# Mutating a nanobody against a bacterial DUF2442 domain-containing protein

The target is a bacterial DUF2442 domain-containing protein: MNSSAEQVETPRAVSVTSSDDELTVQFSDGRTISVPLSWYPRLEHATSEERRDWELIAHGTGIHWPAVDEDISVDSLLRGLPSNESQASLRRWLAGRER

The starting nanobody, numbered sequentially along its chain: QVQLQESGGGLVQAGGSLRLSCAASGRTFSTYNMGWYRQAPGKEREFVATISTGGSTNYADSVKGRFTISRDNAKNTVYLQMNSLKPEDTAVYYCAAAAIGPPIPNPTSADSYLYWGQGTQVTVSS

Folding the sequences together gives this model.
């Protein structure tokens, strides 16, 4: 098992799952990290189907959800960094997806 | 998701100046931290400069005082003003975007950047 303290290379995401409250990511180094879904408001507002529709980007160092246009880097997950999207940006996005 | 396209490269004499542009399309540009990297032949891609969504900047020591990164959110464009150019600045310059989040904690690491442009060549002659 690699620890982040011993290696400069960022591990890759392998798979993503979610519950009502948590986003869970498995990594190529064998770790699994769960974070609060509320850290990522676009995912929190998404349906379960939309959250299941994820894809790996940047050779596995990023995760993209096409249905809600959200990106999360593996680096941010390992460092415990939530979304920095402003409330104004989030409100514009919410308004745009509902008609 | 964002697509990036660099422009403004070219041939310039040592001591001269160039301004690189990176046009972004797709997701709202203002939500990405942006950076410039460069790669000389046979060398690894190296960090040049970064600018956060809030406008905070960071520079590689080799370019500090000579290069200025800026962004224009209305035009979805990030710029790199390069002054006092030296032959060792010769490289392909890449624009890059990081996922929405706080300031990039490791600005020298390319792994923080999820989207990359195709690059623009800068050649500085002596």

All structures and binding effects here are computed rather than measured, and could be mistaken.

## 1. Y115K

Does Y115K give the nanobody better affinity than the starting design has? No, predicted affinity is poorer.

In the binder's CDR3, Y115 rests against target I57 and D71 and hydrogen-bonds to D71. With lysine, the binder cannot be placed reliably. A flexible positive side chain apparently cannot replace the ring and its hydroxyl, even beside an acid.

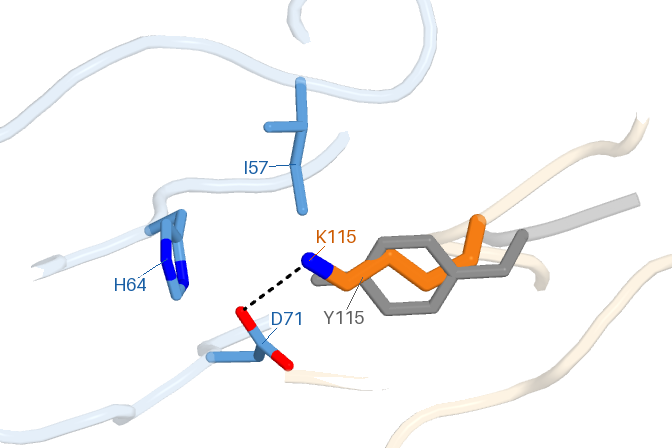
Y115K, with the old side chain gray, the new one orange, and target I57, H64 and D71 blue. These views use one predicted model apiece and draw its polar contacts as dashes; some don't hold up in repeat predictions, and the text doesn't count them.

## 2. P105W

Is binding preserved with P105W in CDR3? Yes, it is predicted to be essentially preserved.

Proline and tryptophan both merely graze target R79, so the larger ring finds little to do. Binder Q1 gains a hydrogen bond to target H64 without evident benefit, and P105 stays.

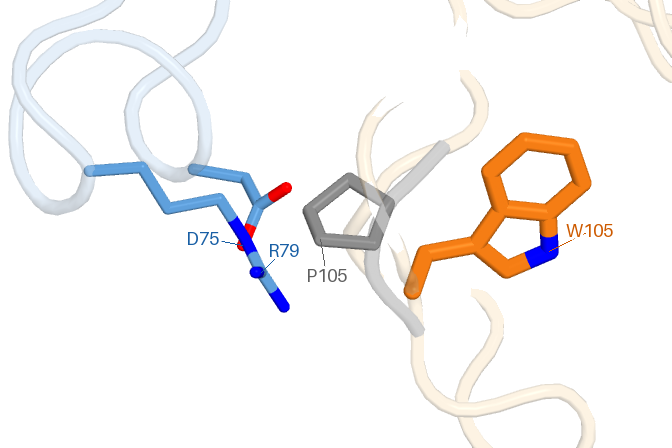
P105W near target D75 and R79.

## 3. R27W

Could R27W in CDR1 cost the binder some grip? Yes, the modelled grip loosens.

R27 forms a salt bridge with target E70 and a hydrogen bond to the D69 backbone, though it lies near the positive R42. The tryptophan design has no dependable placement, so poorly accommodated bulk is only a possible cause.

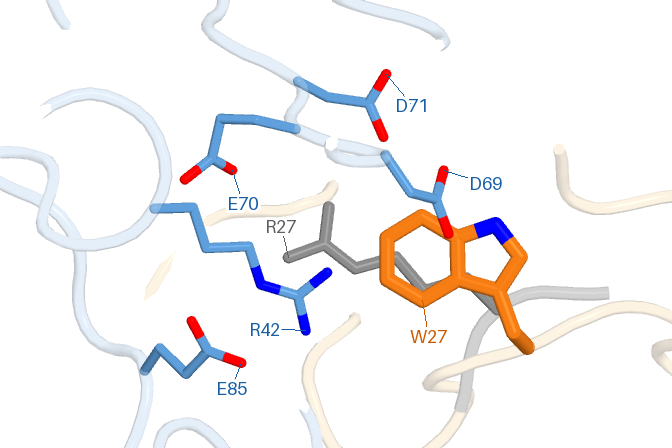
R27W laid onto the earlier design's pose, with target R42, D69 and E70.

## 4. Y32R

How does the Y32R design bind compared with the starting one? It is predicted to bind far more tightly and becomes the best design so far.

This CDR1 position trades a hydrogen bond with target D71 for a salt bridge, and that charge pairing probably drives the gain. D71 also picks up a hydrogen bond from the backbone of binder I100 and contact with binder L114.

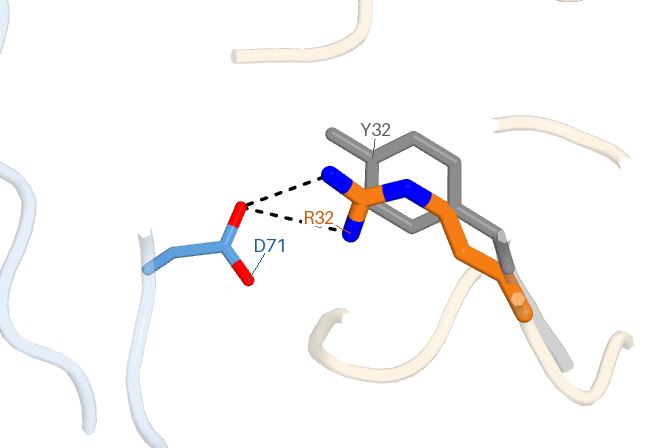
Y32R beside target D71.

## 5. R27Q

Where does R27Q stand relative to the best design so far? Far ahead in predicted binding, so it is carried forward with Y32R.

With R32 in place, binder R27 lies against target R92, putting positive charges together. Neutral glutamine only brushes R92, which suggests that the benefit comes from relieving repulsion.

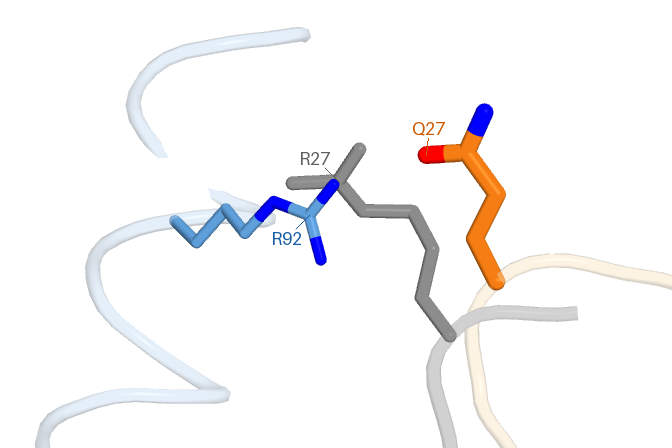
R27Q beside target R92.

## 6. D111N

What impact does D111N in CDR3 have on binding? A negative one, by prediction.

D111 hydrogen-bonds to target T10, which asparagine hardly reaches. The binder also loses the links from G101, P103 and S112 to target N84, L81 and D75, respectively. The charged carboxylate may be the better acceptor for holding this loop in place.

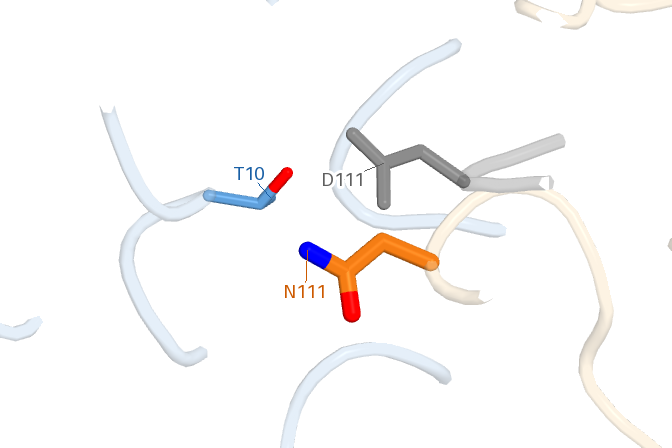
D111N beside target T10.

## 7. P103I

Does P103I in CDR3 improve affinity over the best design so far? No, computed affinity is poorer.

Proline sits against target L81, whereas isoleucine only skims it. A new contact between binder P105 and target R79 does not compensate. Proline's ring restricts the backbone and may shape the loop to meet L81.

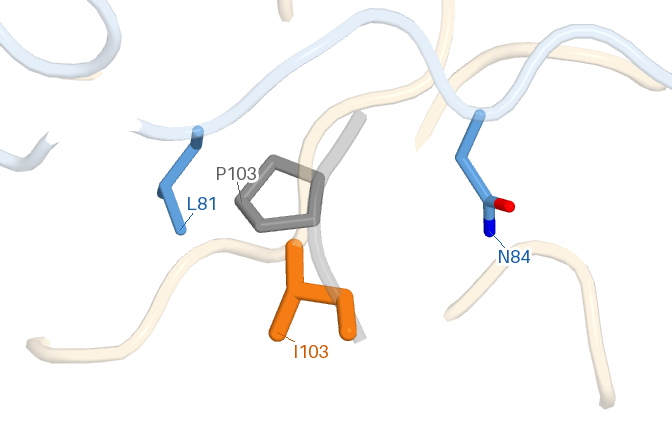
P103I with target L81 and N84.

## 8. I100G

Does binding survive I100G in CDR3 intact? No, it is predicted to be greatly reduced.

Glycine keeps the backbone hydrogen bond to target D71 but gives up isoleucine's contact with E85. Binder A99, G101 and P103 lose contacts too, although P105 gains one. Removing the side chain probably leaves this stretch too flexible.

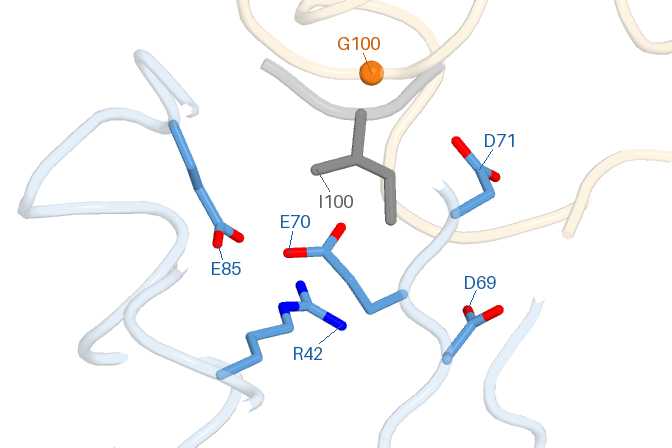
I100G with target residues including D71 and E85.

## 9. R32Y

Could the reversion R32Y weaken the binder's grip? Yes, the predicted grip loosens sharply.

Tyrosine cannot form the salt bridge to target D71, and the binder's position becomes uncertain. The charge pair appears to remain important with Q27 present, so R32 stays.

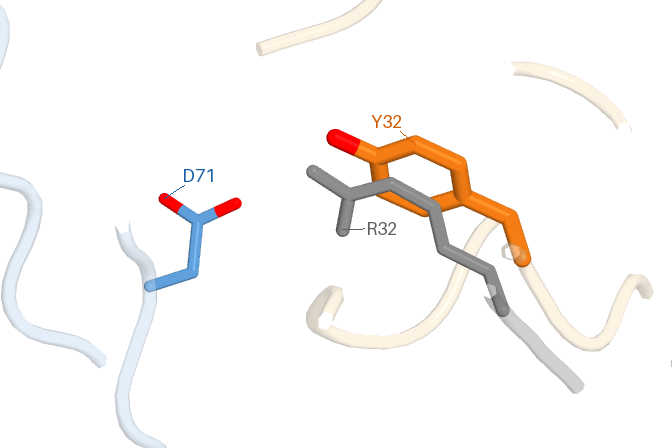
R32Y beside target D71.

## 10. G101R

How does the G101R design bind compared with the best design so far? Much more weakly, according to the prediction.

Arginine retains this CDR3 glycine's backbone hydrogen bond with target N84 and adds salt bridges to E70 and E85. However, it presses against the target's positive R42, while binder Q1, I100 and Y115 each lose a contact. Repulsion and crowding plausibly outweigh the new bridges.

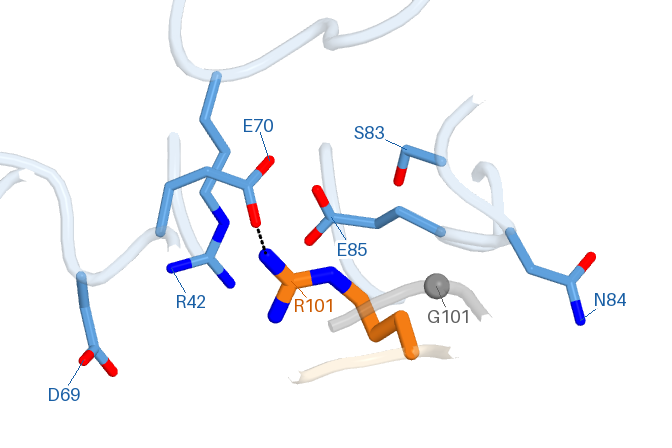
G101R with target R42, E70, N84 and E85.

## 11. P103V

Where does P103V place the binder against the best design so far? Far behind in modelled binding.

Valine scarcely meets target L81, and binder S112 loses its hydrogen bond to target D75. Both branched replacements let go of L81, suggesting that proline's geometry matters more than hydrophobicity alone.

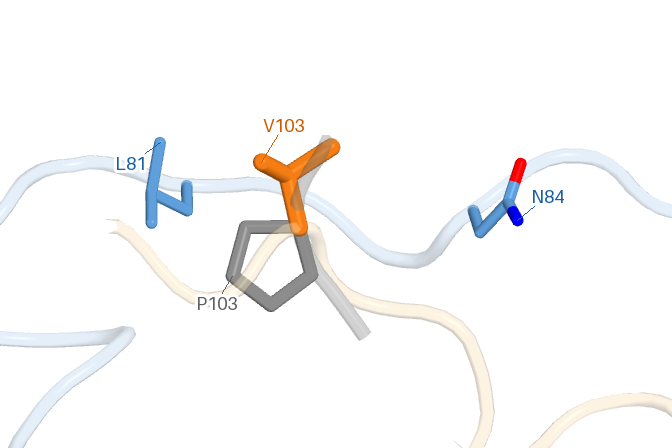
P103V with target L81 and N84.

## 12. L114F

How does L114F in CDR3 affect binding? The expected effect is strongly negative.

Leucine nestles among target I57, G62, D71 and S73. Phenylalanine reaches A58 and T61 but leaves D71, and binder A99, G101 and P103 lose contacts, though Q1 gains a hydrogen bond. The larger ring may push CDR3 out of position.

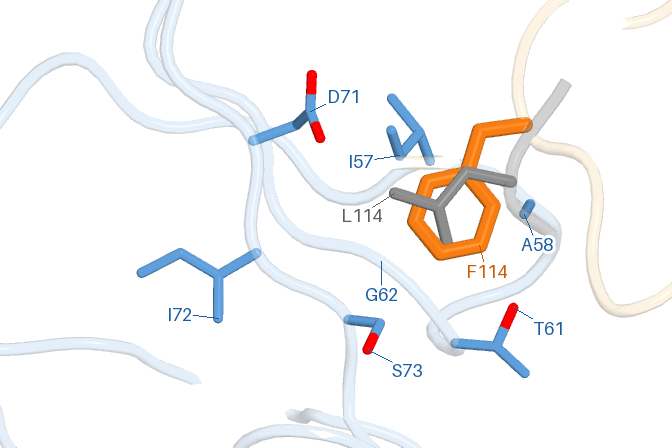
L114F with target I57, A58, T61, G62, D71 and S73.

## 13. Y115R

Does Y115R bring better affinity than the best design so far has? No, predicted affinity is far poorer.

Tyrosine's packing against target I57 and D71 and its hydrogen bond give way to a complex with no trustworthy arrangement. As with lysine, positive charge seems a poor substitute for the aromatic ring.

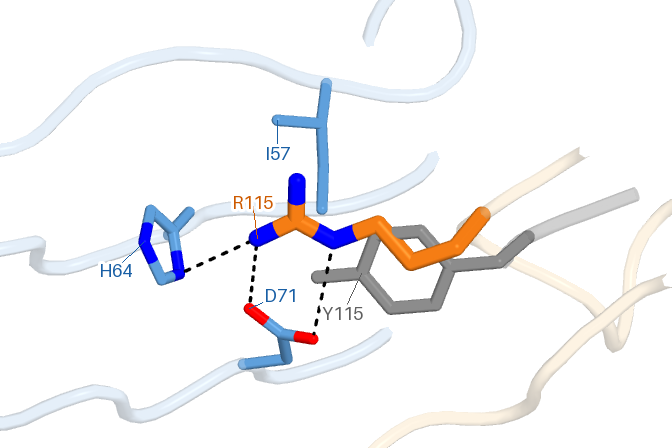
Y115R with target I57, H64 and D71.

## 14. I104T

Is binding maintained with I104T in CDR3? Yes, computed binding is about the same.

Isoleucine only brushes target N84, and threonine makes no lasting contact. This side chain appears to contribute little, and I104 is retained.

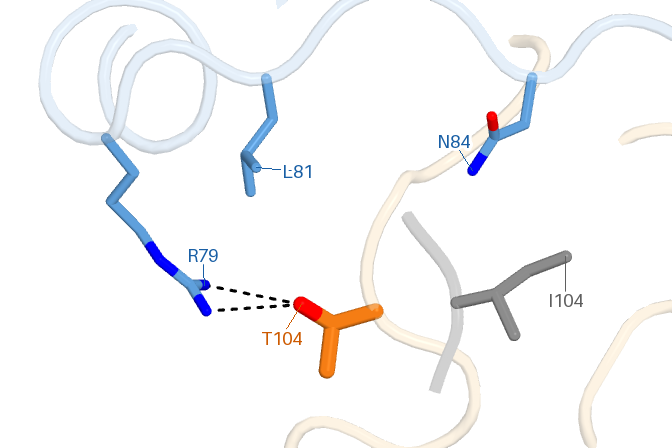
I104T with target R79, L81 and N84.

## 15. L114V

Could L114V cost the binder some of its hold? Yes, the predicted hold is far weaker.

No reliable bound structure emerges. Valine is shorter and branches closer to the backbone, so it may fail to fill leucine's place among target I57, G62, D71 and S73. Together with phenylalanine, it points to a narrow preference in size and shape.

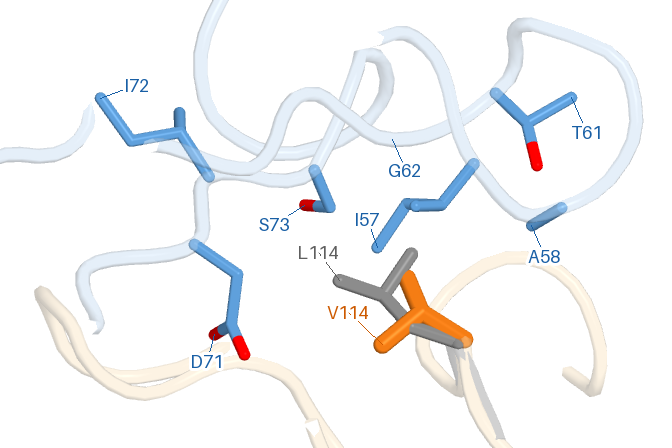
L114V laid onto the earlier design's pose, with target I57, G62, D71 and S73.

## 16. P102A

How does the P102A design compare with the best design so far? It is predicted to bind more tightly, and the mutation is kept.

This CDR3 position gives up a backbone hydrogen bond to target N84, and alanine only grazes S76. The gains lie elsewhere: binder T31 meets target E85, I100 settles against D71, and P103 reaches R79. Removing this proline may let its neighbours seat better.

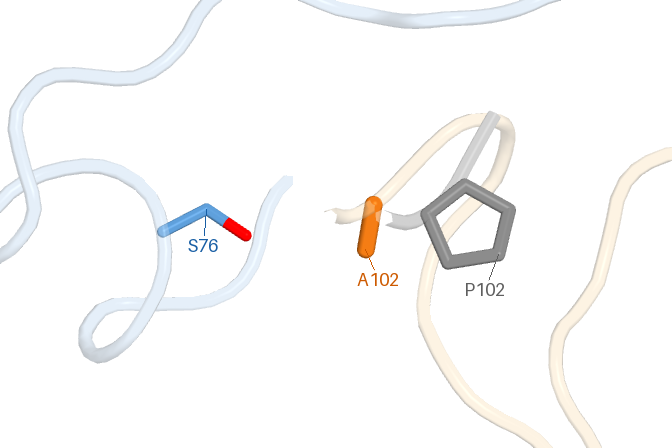
P102A beside target S76.

## 17. L114F

With A102 in place, where does L114F stand? Far behind the best design so far in predicted binding.

The ring keeps leucine's partners and adds target T61 and I72. Yet binder T31 leaves target E85, A99 leaves I72, and I100 shifts its packing from D71 to D69. Again, extra bulk seems to cost contacts elsewhere.

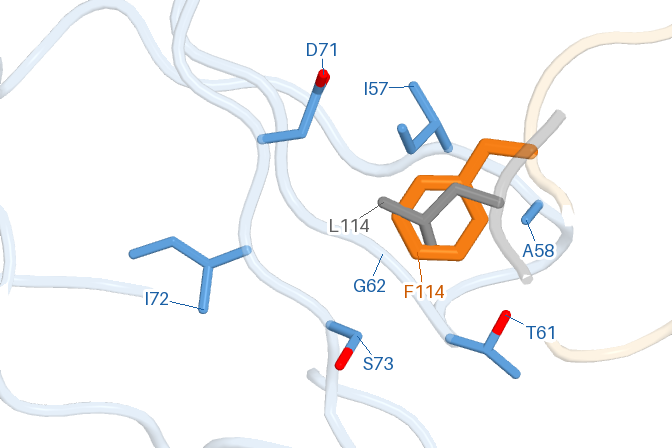
L114F with target I57, T61, G62, D71, I72 and S73.

## 18. I104V

What is the impact of I104V on binding? Most likely negligible, by prediction.

Both residues hydrogen-bond to target R79 through the backbone, which presumably explains why trimming the side chain matters so little. I104 stays.

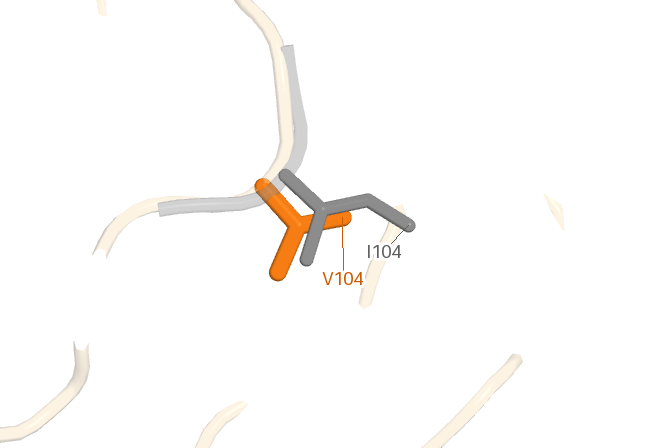
I104V, with no target residue close enough to be drawn.

## What this target wants from a binder

The best design overall carries R27Q, Y32R and P102A, and is predicted to bind far better than the start: QVQLQESGGGLVQAGGSLRLSCAASGQTFSTRNMGWYRQAPGKEREFVATISTGGSTNYADSVKGRFTISRDNAKNTVYLQMNSLKPEDTAVYYCAAAAIGAPIPNPTSADSYLYWGQGTQVTVSS

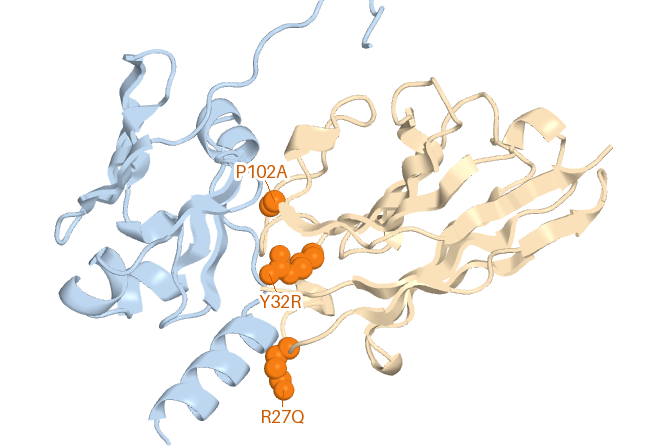
The final complex, with the target pale blue, the binder pale orange and the mutated side chains as orange spheres.

The predictions favor an interface centred on target D71. Binder R32 supplies a salt bridge, Y115 a ring and hydrogen bond, and A99 and I100 close packing. Beside them, leucine at 114 suits the patch around target I57 better than phenylalanine or valine.

Along CDR3, they favor glycine at 101 against target N84, alanine at 102, proline at 103 against target R79 and L81, and aspartate at 111 for target T10. Binder positions 104 and 105 tolerate the mutations tried. In CDR1, neutral glutamine is preferred at 27.

They argue against arginine facing target R42 or R92, tryptophan at binder position 27, glycine at 100, and positive side chains in place of Y115. Added contacts deserve caution whenever they displace others along the loop.